Nanobody designs against capsule biosynthesis phosphatase

Target, capsule biosynthesis phosphatase: MKNLVIDLDYTICTPYENEDQVEDPALKYSQAAPIPDVIKKICEYKKNGFHITIHTSRNMRTYNGDVSAIIKNTLPIITEWLERHKVPYDAIVVGKPWCGNDGFYVDDKAIRPSEFRDLSYDQITELLNKEKI

Starting nanobody, numbered sequentially along the chain: EVQLVESGGGLVQPGGSLTLSCAASGFTVSSNPTAWYRQAPGKKRELVAGVLTNGTKRYMDSVKGRFTISRDNAKNSVYLQMNSLRAEDTAVYYCAALPLTSPNILLRYWGQGTLVTVSS

A model of the two together, with the target as the first chain:
Amino acid sequence: MKNLVIDLDYTICTPYENEDQVEDPALKYSQAAPIPDVIKKICEYKKNGFHITIHTSRNMRTYNGDVSAIIKNTLPIITEWLERHKVPYDAIVVGKPWCGNDGFYVDDKAIRPSEFRDLSYDQITELLNKEKI
Amino acid sequence: EVQLVESGGGLVQPGGSLTLSCAASGFTVSSNPTAWYRQAPGKKRELVAGVLTNGTKRYMDSVKGRFTISRDNAKNSVYLQMNSLRAEDTAVYYCAALPLTSPNILLRYWGQGTLVTVSS
């Protein structure tokens, strides 16, 4: 099974930061800048038979982990943005635990967005094999 | 089981009108995002019109004012009213939905498609 599970914020897009001090959560995400080289790679993986799953922690802090609120308030912005920027996807999973400002994820299947952008599939496979003992 | 069944495609002259229908089962159209996409030969599938989770309707620029998406909750169906049709509207039209399949997972489903041909 070929499944690409990929984060959204700071991976596929860069959330908009408003220098005019207008704090509008919809603006922050609706106007997020796409990362074109990452989107190009997602398209390549989709063409090669990968199932594409967007897995995001977006608004987990804002709604204190309330997934129903995220489905109601956040999902429309996510789907609109993905469609406008032509990001292929087969599934969306919300409710990814947020690491906080100083936390991080550890996973034997994980690579960084720069590695995804810059490395081939074979190079990524080789990189991930280094975690096997 | 989620199913989407499109109907209403056909041959129509430029300037004509056509109504596409999508019968949904396995989820309710009133509480899930639904949309119409189209794919012309040799082109990528593109969003035509959608209804977001909050009920907001969205249209691609080239169809605004000509196409209308709507829902009939009693029939669990989604419609695309297409008016003032043009040759560039020729495509296979797909109904799509993004229902919640578990508490936090949304899975995209597609219908089989219905062909719309706009030709004199």
């Amino acid at each position: 099974m070929k499944n690409l599970v990929i984060d959204l914020d700071y991976t596929i897009c860069t959330p908009y930061e408003n220098e005019d001090q207008v704090e509008d959560p919809a603006l922050k995400y609706s106007q997020a800048a796409p990362i074109p080289d990452v989107i190009k790679k997602i398209c390549e993986y989709k063409k090669n038979g990968f199932h594409i799953t967007i897995h995001t922690s977006r608004n987990m802090r804002t709604y204190n982990g309330d997934v129903s609120a995220i489905i109601k308030n956040t999902l429309p912005i996510i789907t609109e943005w993905l469609e406008r920027h032509k990001v292929p996807y087969d599934a969306i999973v919300v409710g990814k635990p947020w690491c906080g400002n100083d936390g991080f994820y550890v996973d034997d299947k994980a690579i960084r967005p720069s590695e995804f952008r810059d490395l081939s599939y074979d190079q990524i496979t080789e990189l991930l094999n280094k975690e096997k003992i | 089981e989620v199913q989407l069944v499109e109907s209403g495609g056909g041959l129509v002259q430029p300037g004509g009108s056509l109504t596409l229908s999508c019968a949904a089962s396995g989820f309710t159209v009133s509480s899930n995002p639904t949309a119409w996409y189209r794919q012309a030969p040799g082109k990528k599938r593109e969003l035509v019109a959608g209804v977001l989770t909050n009920g907001t309707k969205r249209y691609m620029d080239s169809v605004k004012g000509r196409f209308t998406i709507s829902r009939d909750n009693a029939k669990n169906s989604v419609y695309l009213q297409m008016n003032s049709l043009r040759a560039e509207d020729t495509a296979v039209y797909y109904c799509a939905a993004l229902p919640l399949t578990s508490p936090n997972i949304l899975l995209r489903y597609w219908g089989q498609g219905t062909l719309v041909t706009v030709s004199s």

All structures and binding outcomes here are computed predictions, not measurements.

Design 1. T53S is predicted to improve binding. In the binder's CDR2, Thr53 rests against Pro76 of a target helix, whereas serine only grazes target Ile71, Leu75 and Pro76. Removing the methyl group may suit a site that prefers a polar side chain unbranched near the backbone. This becomes the running best.

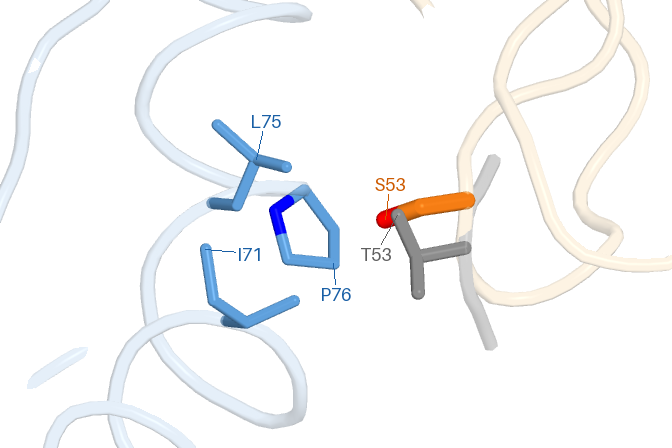
T53S beside target Ile71, Leu75 and Pro76, with the old side chain gray, the new one orange and target residues blue. The close-ups each come from a single predicted structure, whose polar contacts are dashed; some don't hold up in repeat predictions, and the text doesn't count them.

Design 2. My guess from the modelling is that L98S+I105D weakens binding greatly. In the running best, CDR3 residues Leu98 and Ile105 lie against target Tyr89 and Val93, respectively; the variant has no reliable placement. Making both hydrophobic contacts polar probably undermines the interface, though their effects cannot be separated. Design 1 remains the running best.

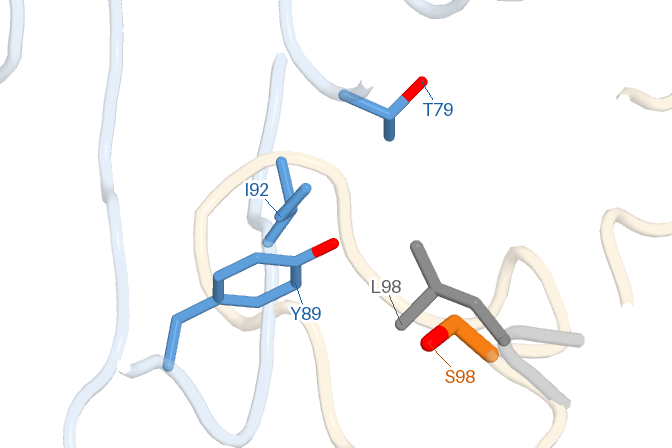
L98S, laid onto the earlier design's pose, with target Thr79, Tyr89 and Ile92.

Design 3. Under S53I, predicted binding to the target is worse. Isoleucine presses on target Pro76 where serine only brushes the surface, and binder framework Leu47 gains contact with target Glu83. The added contacts do not explain the loss; a branched, nonpolar residue may fit poorly here. Ser53 stays.

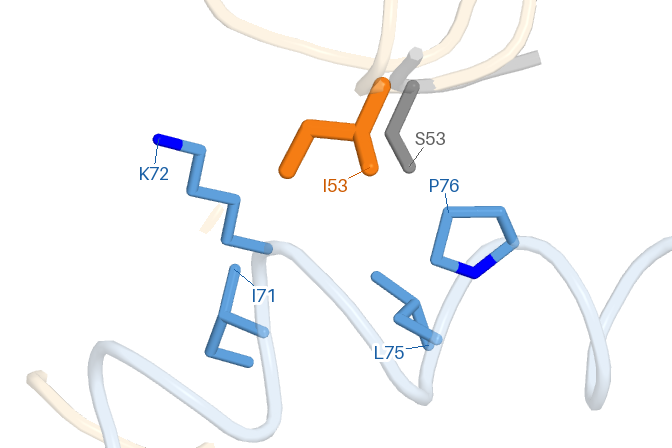
S53I with target Ile71, Lys72, Leu75 and Pro76.

Design 4. What happens to modelled binding with P33Y is that it goes up. Pro33 in CDR1 has no steady contact with the target, but tyrosine reaches target Glu83. Binder Arg108 also gains a hydrogen bond to the backbone of target Tyr89. The larger ring plausibly fills unused space beside the helix. P33Y joins T53S in the running best.

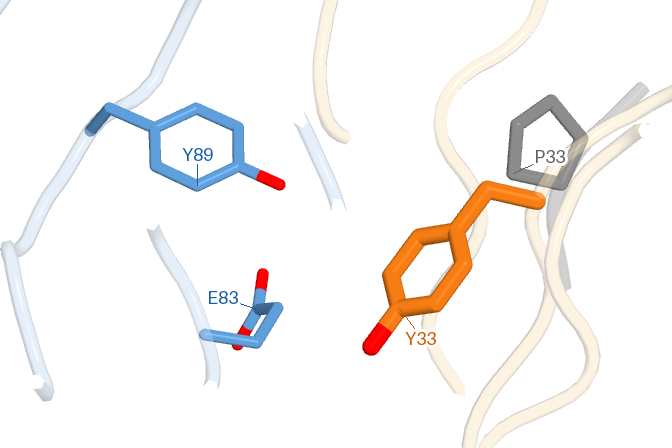
P33Y with target Glu83 and Tyr89.

Design 5. Predicted binding after I105Y+R108K is about the same. In CDR3, Tyr105 keeps isoleucine's contact with target Val93 and adds Ala91, while binder Leu100 settles against target Ile71. Binder Lys108 preserves arginine's salt bridge to target Glu83 and its backbone bonds, but loses the hydrogen bond to the Tyr89 side chain. These differences may be minor or may cancel. Neither mutation is kept.

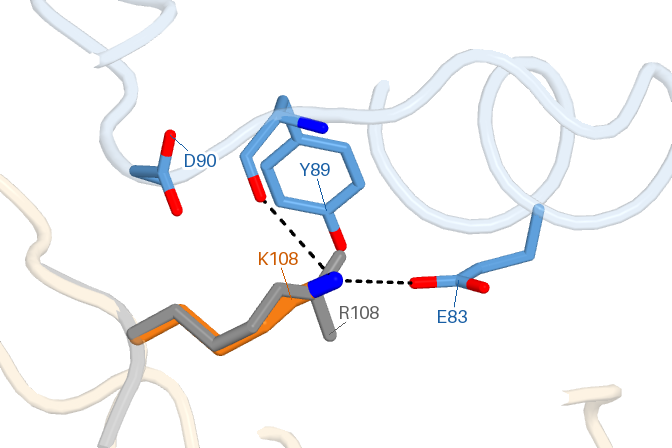
R108K with target Glu83, Tyr89 and Asp90.

Design 6. L52M+L106W is predicted to weaken binding severely, leaving no dependable pose. Beforehand, Leu52 in CDR2 contacts target Glu80, while Leu106 in CDR3 nestles against target Leu75 and Ile92 and pairs its backbone with Ile92. Tryptophan may be too bulky for this space between helix and strand, although methionine could also contribute. Both are dropped.

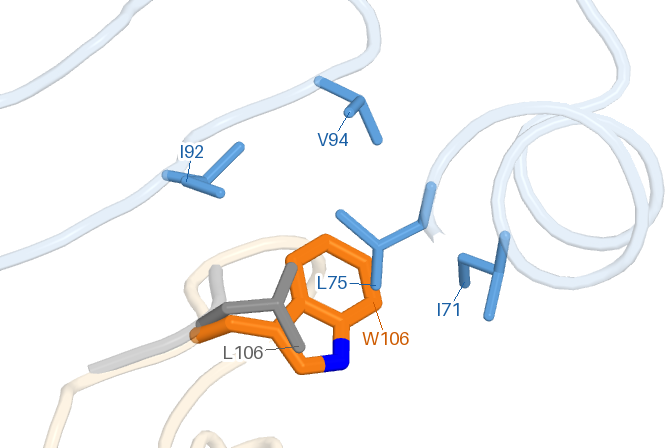
L106W with target Ile71, Leu75, Ile92 and Val94.

Design 7. I expect from the modelling that R58H+P103V leaves binding essentially unchanged. Arg58 in CDR2 lies against target Glu80 and forms a salt bridge with it; histidine contacts Glu83 instead. CDR3 position 103 skims target Val67 and Ile71 as either proline or valine. The salt bridge appears dispensable. Design 4 remains the running best.

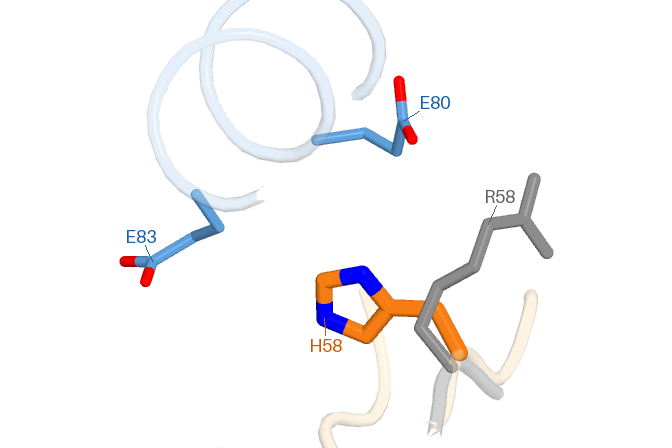
R58H with target Glu80 and Glu83.

Design 8. Under N54D+L107R, computed binding is largely unaffected. CDR2 position 54 stays against target Pro76. In CDR3, leucine's contact with target Ala91 gives way to arginine's faint touch on Asp90 and Ala91, while binder Leu100 gains contact with target Ile71. Both mutated sites may be exposed enough to tolerate charge. Neither change is carried forward.

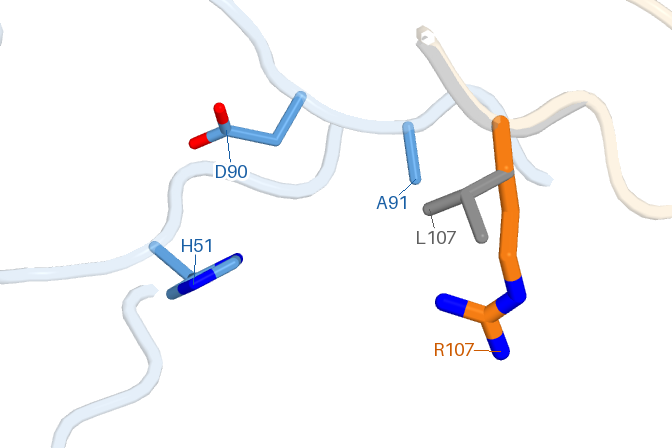
L107R with target His51, Asp90 and Ala91.

Design 9. With L52R+L106H, predicted binding goes down sharply. No credible complex emerges once the binder gives up the leucines facing target Glu80, Leu75 and Ile92. As in design 6, both change together, so neither can be blamed alone. At least one site probably needs leucine's size and nonpolar shape, and both leucines stay.

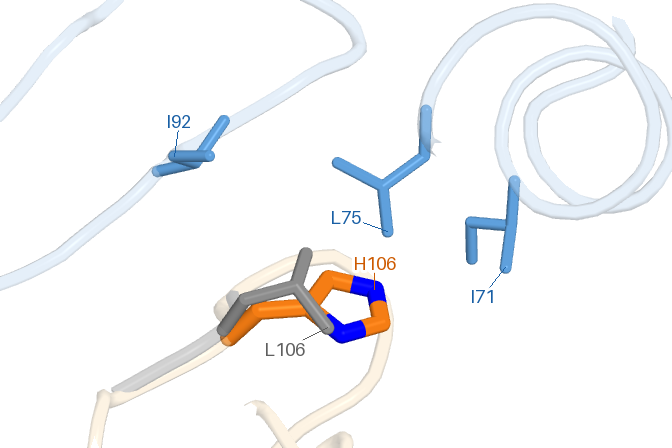
L106H with target Ile71, Leu75 and Ile92.

Design 10. Modelled binding after S53F+L100F is weaker. Binder Ser53 and Leu100 only graze target Pro76 and Ile71, respectively. Phenylalanine at 53 spreads over target Leu75, Pro76 and Thr79, and the one at 100 sits against Ile71. Contacts alone do not explain the decline, though it echoes the result with nonpolar Ile53 in the binder. The pair is discarded.

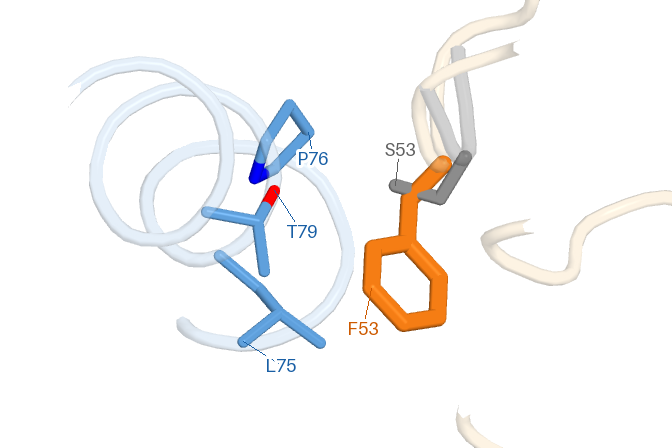
S53F with target Leu75, Pro76 and Thr79.

Design 11. I105L has no appreciable effect on predicted binding. The binder trades isoleucine's firm contact with target Val93 for leucine's light contacts along Ala91, Ile92 and Val93. Together with design 5, this suggests that the strand surface accepts several hydrophobic shapes. Ile105 stays.

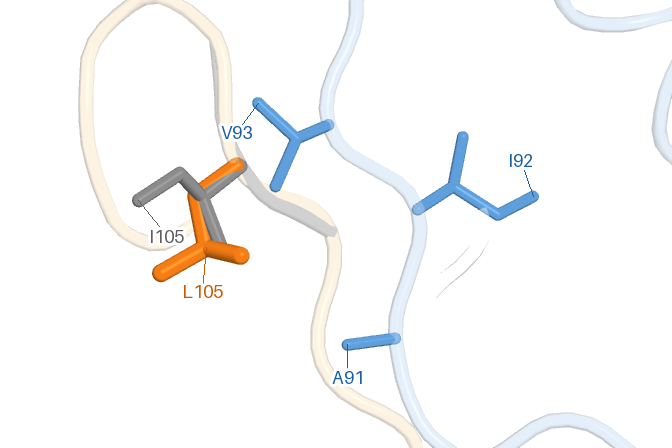
I105L with target Ala91, Ile92 and Val93.

Design 12. My reading of the prediction is that L52D weakens binding. Binder Leu52 leans on target Glu80, whereas aspartate scarcely reaches Pro76, and binder Asn54 loses its own contact with that proline. A short carboxylate offers less nonpolar surface and may be repelled by the acidic helix. Design 4 is still the running best.

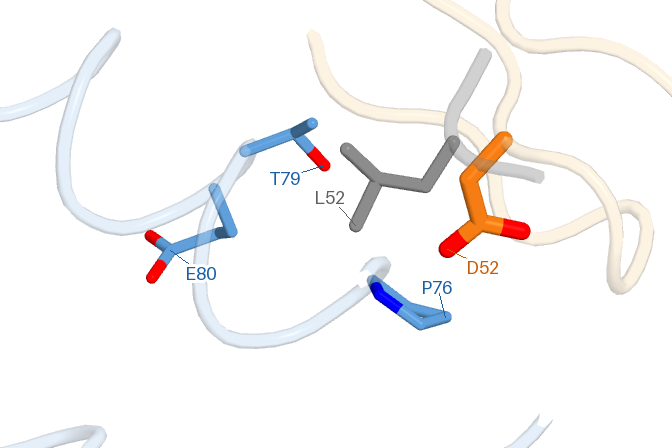
L52D with target Pro76, Thr79 and Glu80.

Design 13. Under R58L+P103S, predicted binding to the target is better. Binder Leu58 keeps contact with target Glu80 without the salt bridge, and binder Ser103, like proline, only brushes target Val67 and Ile71. Binder Tyr33 gains a hydrogen bond to target Glu83. The pair may let the nanobody seat better against the helix, but neither mutation is tested alone. Both enter the running best.

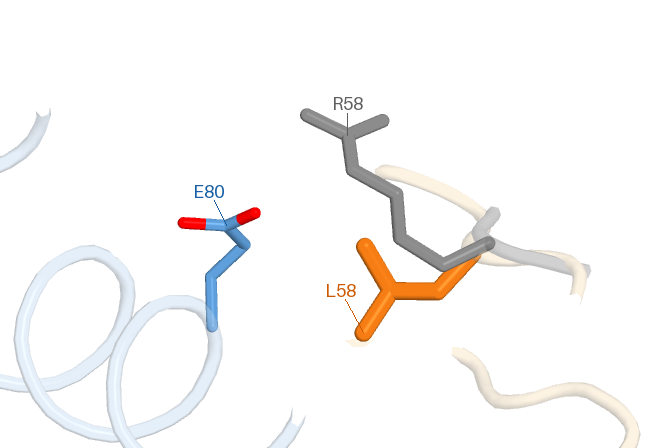
R58L with target Glu80.

Design 14. What happens to computed binding with L52D on this new background is that it drops steeply. Binder Leu52 now contacts target Thr79 and Glu80, while aspartate moves onto Pro76. Binder Tyr33 loses its contacts with target Thr79 and Glu83, including the hydrogen bond. Leucine may help hold the tyrosine in place, which could explain the greater cost than in design 12. Leu52 stays.

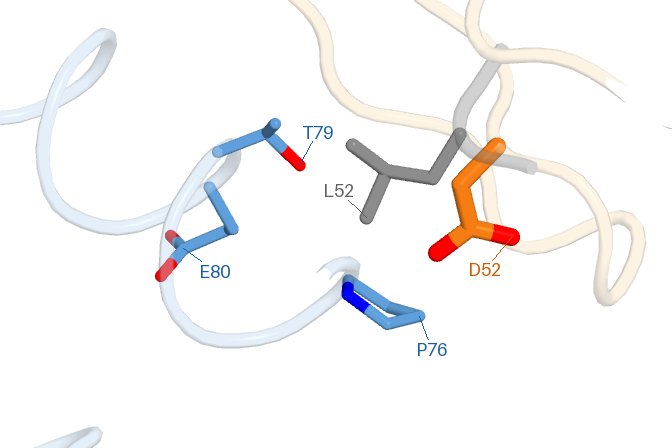
L52D with target Pro76, Thr79 and Glu80.

Design 15. Predicted binding after R108F is far weaker, with no trustworthy placement. Binder Arg108 forms a salt bridge with target Glu83, lies along Tyr89 and Asp90, and hydrogen-bonds to both. A rigid phenyl ring offers no polar partner and, perhaps more importantly, may not fit where a flexible chain does. Design 13 remains the running best.

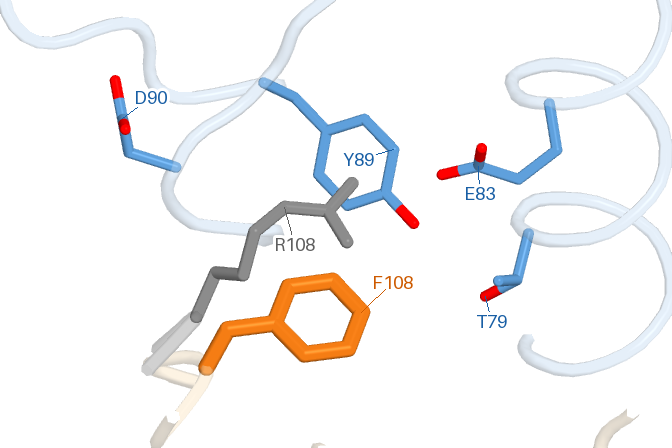
R108F with target Thr79, Glu83, Tyr89 and Asp90.

Design 16. S53Q+R108K improves modelled binding. Where serine hardly meets target Pro76, binder Gln53 lies against target Leu75 and Pro76 and hydrogen-bonds to Thr79. Binder Lys108 retains arginine's interactions except the bond to the target Tyr89 side chain. Glutamine's reach and polar tip offer a plausible explanation, but no design isolates its effect. Both mutations are carried forward.

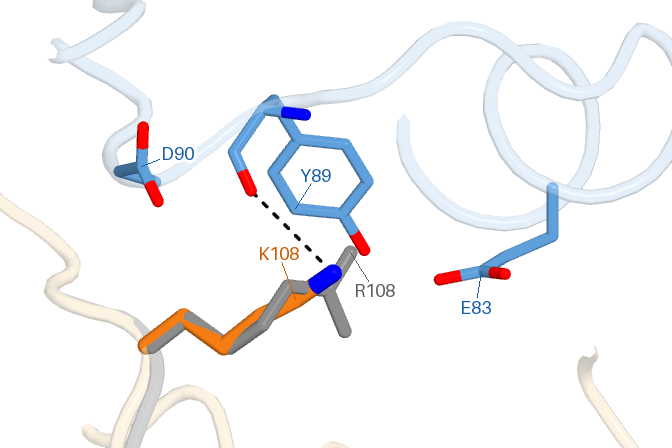
R108K with target Glu83, Tyr89 and Asp90.

Design 17. My guess from the prediction is that K108L leaves binding about unchanged. Leucine loses lysine's salt bridge to target Glu83 and hydrogen bond to the Tyr89 backbone, yet still lies along Tyr89 and Asp90 and keeps the backbone pairing with Asp90. Fit therefore seems to matter more than charge at binder position 108. Lys108 stays.

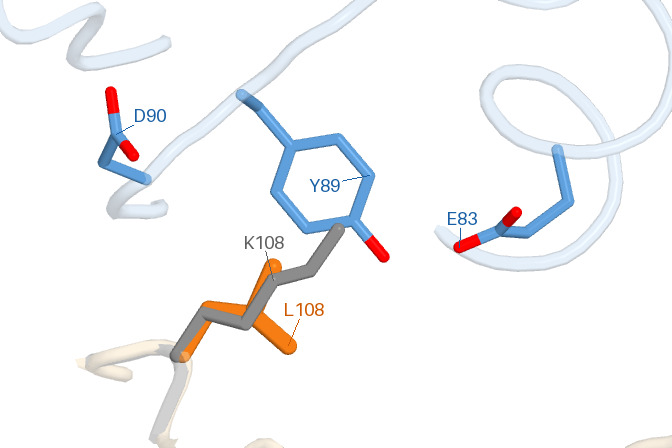
K108L with target Glu83, Tyr89 and Asp90.

The overall best is design 16, which differs from the start by P33Y+T53Q+R58L+P103S+R108K. Its interface is modelled with confidence, and it is predicted to bind far better than the starting nanobody.

Final sequence: EVQLVESGGGLVQPGGSLTLSCAASGFTVSSNYTAWYRQAPGKKRELVAGVLQNGTKLYMDSVKGRFTISRDNAKNSVYLQMNSLRAEDTAVYYCAALPLTSSNILLKYWGQGTLVTVSS

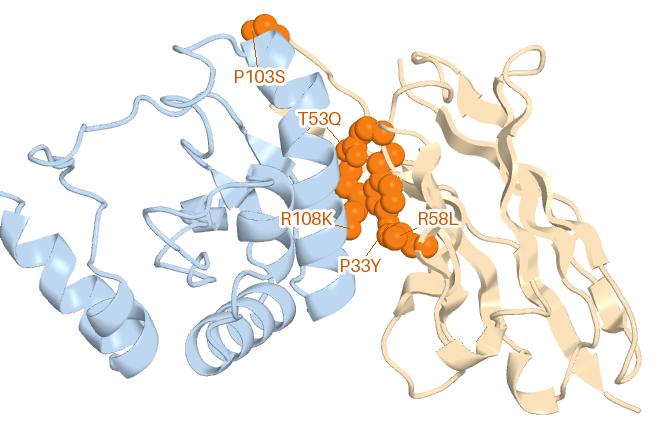
The whole final complex, with the target pale blue, the binder pale orange and side chains that differ from the start as orange spheres.

The predictions favor a binder whose CDR3 runs alongside the target strand, with binder positions 104, 106 and 108 pairing backbone to backbone with target Val94, Ile92 and Asp90. Hydrophobic side chains accompany this pairing: binder Leu98 on target Tyr89 and Ile92, binder Ile105 on target Val93, and binder Leu106 on target Leu75 and Ile92. Binder position 108 accepts arginine, lysine or leucine.

Against the helix, they favor binder Tyr33 and framework Tyr37 hydrogen-bonding to target Glu83, leucines at binder positions 52 and 58 against target Glu80, and a polar residue at binder position 53, where glutamine reaches target Thr79.

In the binder, the predictions argue against aspartate at 52, isoleucine at 53 and phenylalanine at 108. They also disfavor phenylalanines at both 53 and 100, polar replacements at both 98 and 105, and replacing Leu52 and Leu106 together.